# A minibinder against D-fructose-6-phosphate amidotransferase

The target is a D-fructose-6-phosphate amidotransferase from Pseudomonadota, or possibly one domain of it.

Target sequence: MSAYIFAEIDVFDKEQYKAYQEKTPETIKKYGGRFIVRGGNPEILEGQLDSKRMVVIEFQDKKAAQKWYYSEEYQSILTIRQSASKGRMFLLEGV

Starting design: FSDDEILDVYDEVAFFASQHGIEDLGEAFALVRYVEKAKSPEEFEEKLKILREKLRELAERAKQ

The 64-residue binder has three helices and meets the target mainly through the first. Binder D3, D4, D8 and D11 form salt bridges among target K14, K52 and R53, with L7 lodged against target V11, K14 and R53. Farther along, binder A14, F15 and S18 gather around target F35. From helix 2, binder F29 and R33 reach target E22, and binder E36 pairs with target K18.

All structures and effects here come from prediction, and no binding has been measured. Each mutant is compared with the parent, the best design up to that point.

## Helix 2 beside target E22

In the presence of F29→L, predicted binding appears diminished. In the parent, this helix 2 phenylalanine rests against target E22, whereas the mutant cannot be placed on the target with confidence. Leucine is still hydrophobic, but may lack the reach and flat face needed to cover the glutamate's carbon chain. F29 stays.

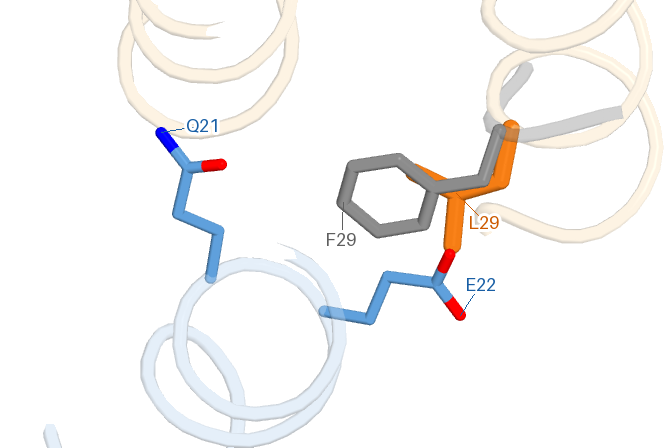
F29→L beside target Q21 and E22, with the mutant laid onto the parent's pose (old side chain gray, new one orange, target residues blue). Each close-up shows one of several predicted models, with close polar atoms joined by dashes; the text counts only contacts that most of the models share.

## Helix 1 near the target's lysines and arginines

The affinity of the L7→Y, E12→Y mutant is estimated to be lower than the parent's. Binder L7 normally nestles among target V11, K14 and R53, with backbone hydrogen bonds to Q21 and R53, while binder E12 leans on target R38. With both tyrosines, no reliable pose emerges. Crowding at position 7 is plausible, but the two effects cannot be separated, and neither substitution is kept.

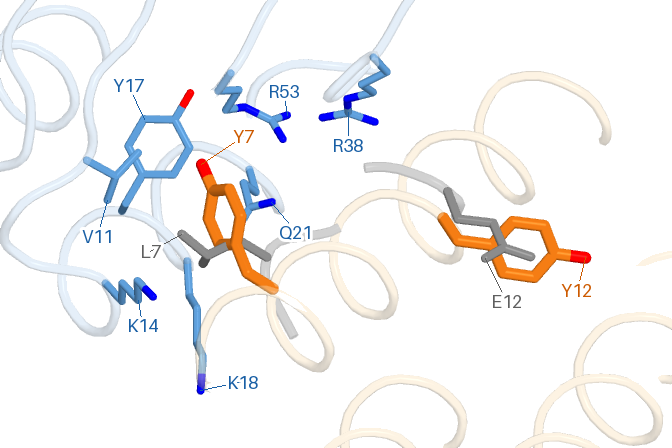
L7→Y and E12→Y with target V11, K14, Y17, K18, Q21, R38 and R53.

Assuming the binder acquires L7→W alone, the complex is expected to be less stable. Leucine's contacts with target V11, K14 and R53 again give way to an uncertain placement. Together with the tyrosine mutant, this suggests a niche that fits a branched aliphatic side chain better than a bulky ring. L7 remains.

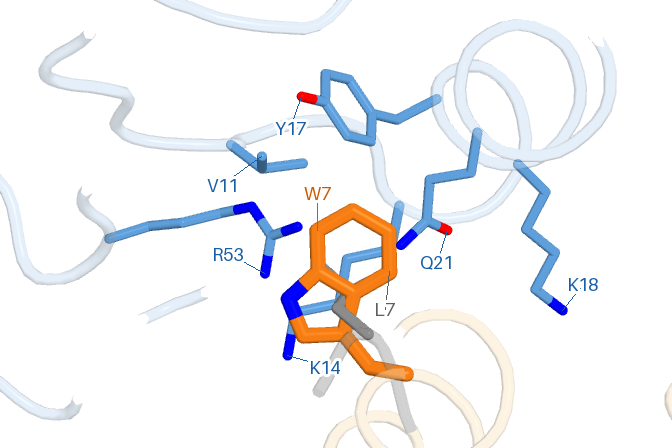
L7→W among target V11, K14, Y17, K18, Q21 and R53.

Set against the parent, the D8→M mutant is indistinguishable in predicted binding. The aspartate's salt bridge to target R53 disappears, and methionine finds no lasting partner. Hydrogen bonds from binder L7 to target R53 and from binder Q19 to the target F35 backbone also go. Binder D11 pairs with the same arginine, which may make D8 dispensable. Without a gain, the parent stands.

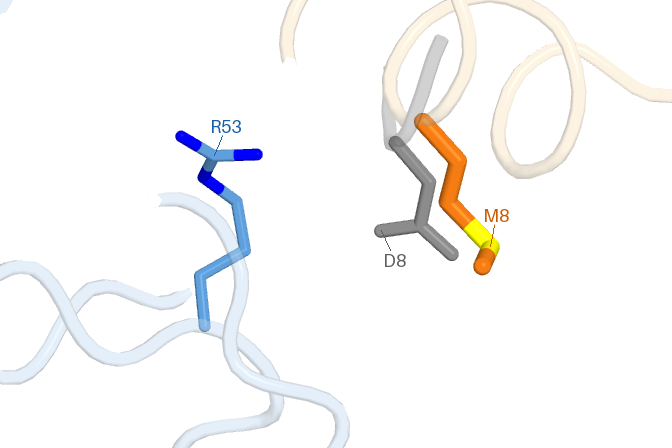
D8→M beside target R53.

## Helix 1 around target F35

In the model, A14→G appears to boost binding. The alanine sits against target P25 and F35, while glycine only grazes these and R38. Binder D11 gains a salt bridge to target R38, although binder E12 and S18 lose their packing against target R38 and R34, respectively. Glycine usually costs a helix some stability, so removing the methyl group may compensate by letting the helix settle more comfortably on the target. G14 enters the parent.

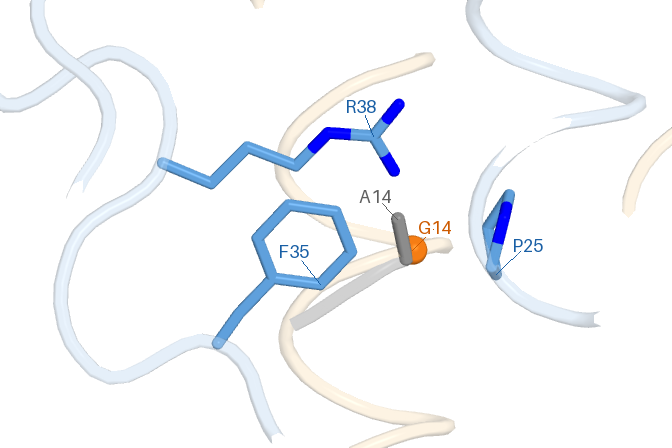
A14→G facing target P25, F35 and R38.

With S18→I present, predicted binding appears unaffected. Serine touches target F35 and hydrogen-bonds to its backbone; isoleucine trades that bond for packing against target P25, I28, R34 and F35. Elsewhere, binder D3 bridges to target K14 and binder E12 returns to target R38, but the D11 bridge to that arginine and binder F15's contact with target I36 lapse. Gains and losses seem to cancel, and the substitution is set aside.

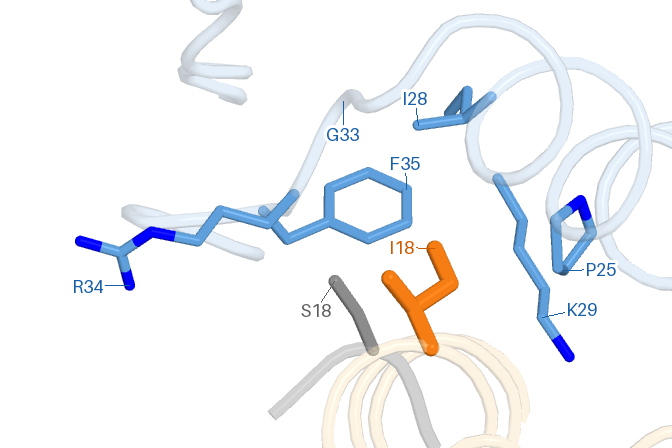
S18→I with target P25, I28, K29, G33, R34 and F35.

The D3→E, S18→V mutant is estimated to have higher affinity than the parent. Binder E3 keeps the aspartate's contact with target K14 and adds a salt bridge, perhaps through its longer reach. V18 exchanges serine's hydrogen bond for packing on target P25, K29, R34 and F35, a largely nonpolar patch that could suit a compact hydrophobe. Binder D11 lets go of target R38, and binder F15 of target I36. Neither substitution can be credited alone, and both are carried forward.

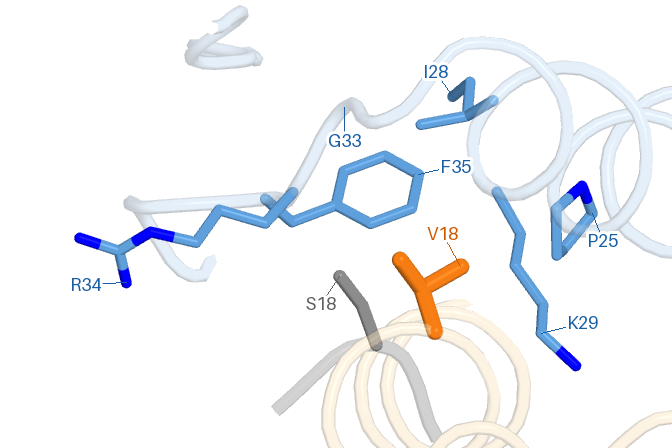
S18→V, from the mutant also carrying D3→E, with target P25, I28, K29, G33, R34 and F35.

Should the binder take on D11→M, E12→R and F15→M together, the complex is predicted to be far less stable. In the parent, D11 hydrogen-bonds to target Q21 and pairs with R53, E12 just brushes target R38, and F15 lies on target F35 and R38. The mutant has no dependable pose. It removes a polar anchor and an aromatic ring while putting positive charge near a target arginine, and any of these could hurt. All three are discarded.

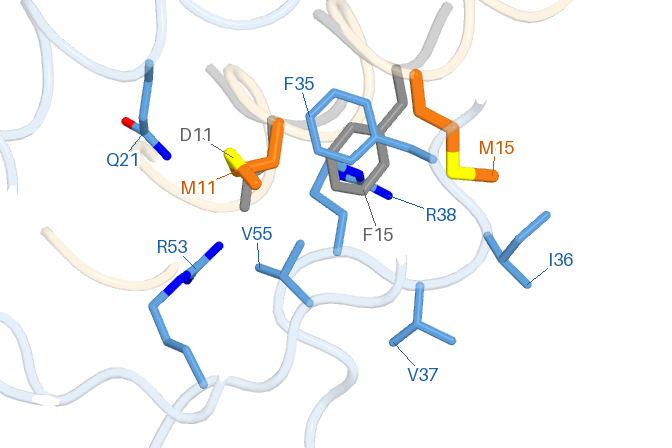
D11→M and F15→M with target Q21, F35, I36, V37, R38, R53 and V55.

## The patch around target P25 and K29

Compared with the parent, the L25→F mutant shows superior predicted binding. The leucine, in helix 2, has no consistent contact with the target, whereas phenylalanine reaches target P25, E26 and K29. Its ring probably covers the proline and the carbon stretches of the charged side chains, extending the nonpolar contact beside binder V18. F25 joins the parent.

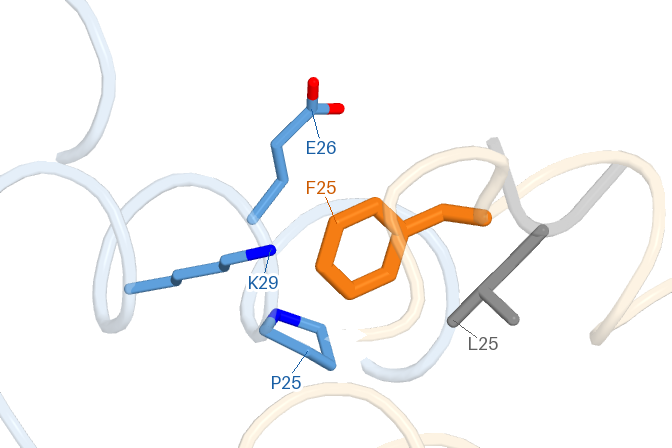
L25→F against target P25, E26 and K29.

By prediction, combining F15→I, V18→M and E23→D severely compromises binding. Binder I15 still contacts target F35 and R38, M18 adds target I28 to valine's partners, and D23 turns a glancing contact with target K29 into a salt bridge. Binder D11 also touches target R38. However, K29 loses both its packing with binder F25 and its hydrogen bond with the backbone of binder I22. That rearrangement may contribute, but the contacts hardly explain so large a drop. The parent is unchanged.

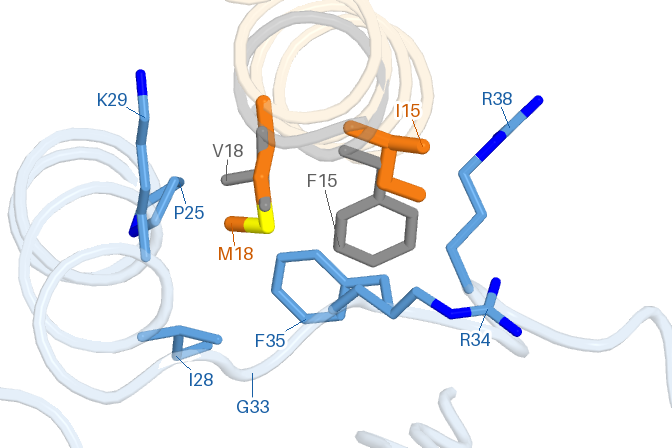
V18→M and F15→I with target P25, I28, K29, G33, R34, F35 and R38.

## Helix 3

With E53→R and L58→M in the binder, computed binding appears unaffected. Both positions lie in helix 3 and have no persistent target contact before or after, which probably explains why even a charge reversal makes little difference. Neither is retained.

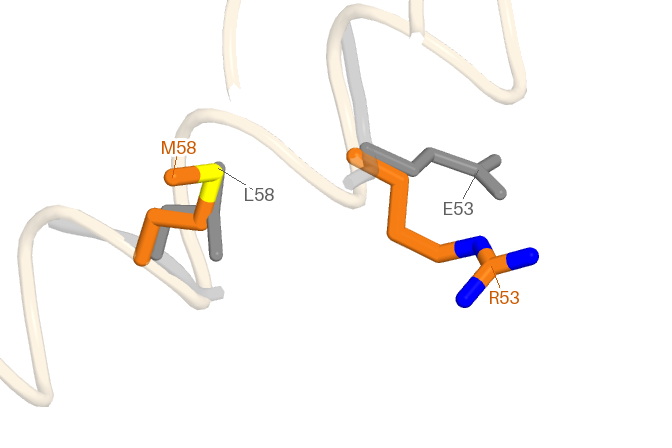
Binder E53→R and L58→M, with no target residue close enough to draw.

## The loop and the turns on either side

For the E23→A, F25→Y mutant, estimated affinity is close to the parent's. Alanine gives up the loop glutamate's faint contact with target K29. Tyrosine stays on target P25 and E26 but no longer packs against K29, whose backbone hydrogen-bond partner shifts from binder I22 to V18. A ring over the proline may be what matters most here. The parent keeps E23 and F25.

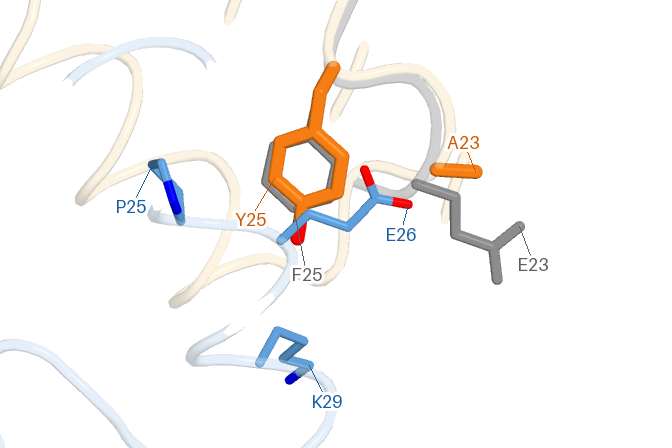
F25→Y and E23→A near target P25, E26 and K29.

If the binder acquires E12→P, the modelled complex becomes much less stable. E12 has no regular target contact in this parent, and proline only skims target R38, yet binder L7 loses its packing on target R53. Proline lacks the backbone NH needed in the middle of a helix, so it probably distorts helix 1 and displaces the residues that do bind. E12 stays.

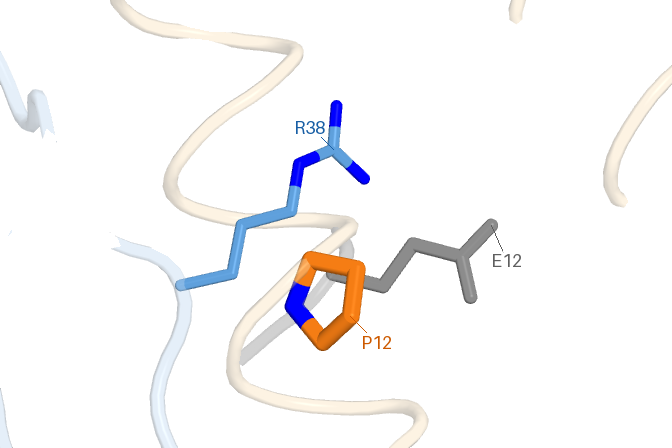
E12→P near target R38.

Against the parent, the I22→L, F25→L mutant comes out inferior in predicted binding. In the loop, L22 preserves the backbone hydrogen bond to target K29. Binder L25 touches target P25 and E26 but misses K29. Since the tyrosine mutant also misses it without a penalty, loss of the ring is a likelier cause, consistent with the earlier L25→F result. A contribution from position 22 cannot be excluded, and both substitutions are dropped.

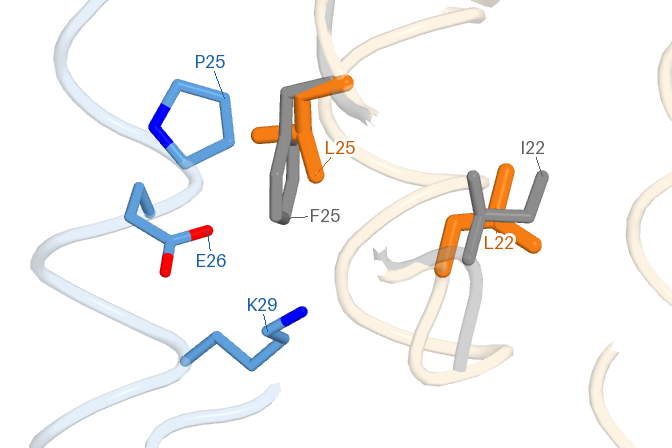
F25→L and I22→L beside target P25, E26 and K29.

According to the prediction, F25→R sharply weakens binding. Arginine forms a salt bridge with target E26 but abandons the ring's packing on target P25, E26 and K29. The disturbance spreads: binder V18 leaves target F35, binder F15 moves from target R38 to R34, and binder D4 loses its bridge to target K14, though binder D11 now touches R38. An exposed ion pair seems a poor replacement for nonpolar coverage. F25 remains.

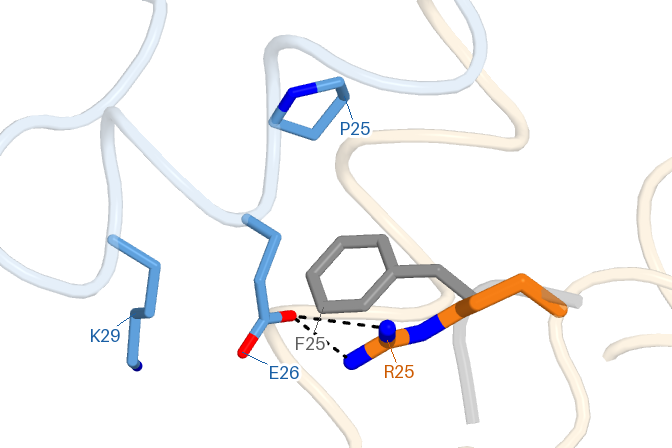
F25→R with target P25, E26 and K29.

## Off-interface positions in helices 1 and 3

With E5→D, P41→S and E46→A together, predicted binding appears enhanced. Position 5 is in helix 1 and the others are in helix 3, and none contacts the target steadily in either design. The only new interaction is a salt bridge from binder D4 to target R53. An indirect effect on the fold or on helix placement is possible, but the contacts do not reveal which substitution helps. All three are adopted.

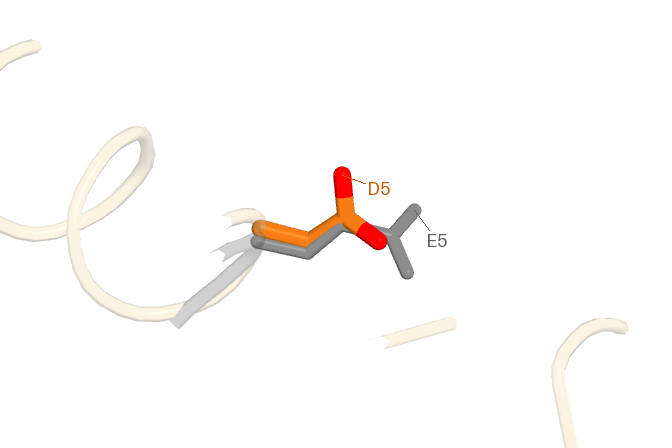
Binder E5→D, with no target residue near enough to draw.

## What the target asks of a binder

The best design carries D3→E, E5→D, A14→G, S18→V, L25→F, P41→S and E46→A. Its interface is confidently modelled, and its predicted binding is far better than that of the starting design.

Final design: FSEDDILDVYDEVGFFAVQHGIEDFGEAFALVRYVEKAKSSEEFEAKLKILREKLRELAERAKQ

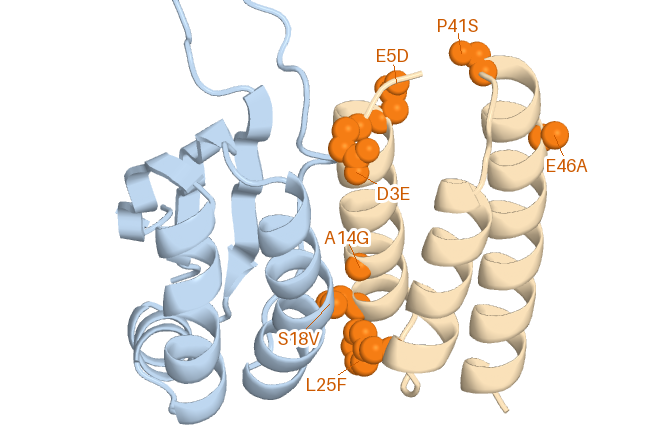
The final complex, with the target pale blue, the binder pale orange and side chains that differ from the start as orange spheres.

The predictions favor an acidic first half of helix 1. Binder D4 pairs with target K14, K52 and R53, D11 engages target Q21 and R53, and E3 ends up bridging to target K18, albeit near the like-charged E15. D8 also pairs with target R53 but appears replaceable. Amid these charges, leucine suits binder position 7 better than a large aromatic.

Around target P25 and F35, they favor closely fitted nonpolar groups: glycine at binder position 14, valine at 18 and an aromatic ring at 25. Binder F15 is worth keeping, although it is only ever changed alongside other residues. The backbone of binder I22 holds target K29, while binder F29, R33 and E36 complete the interface along target K18, E22 and P25.

The predictions argue against proline in the middle of helix 1, bulk at position 7, leucine in place of F29, and trading the ring at position 25 for a salt bridge.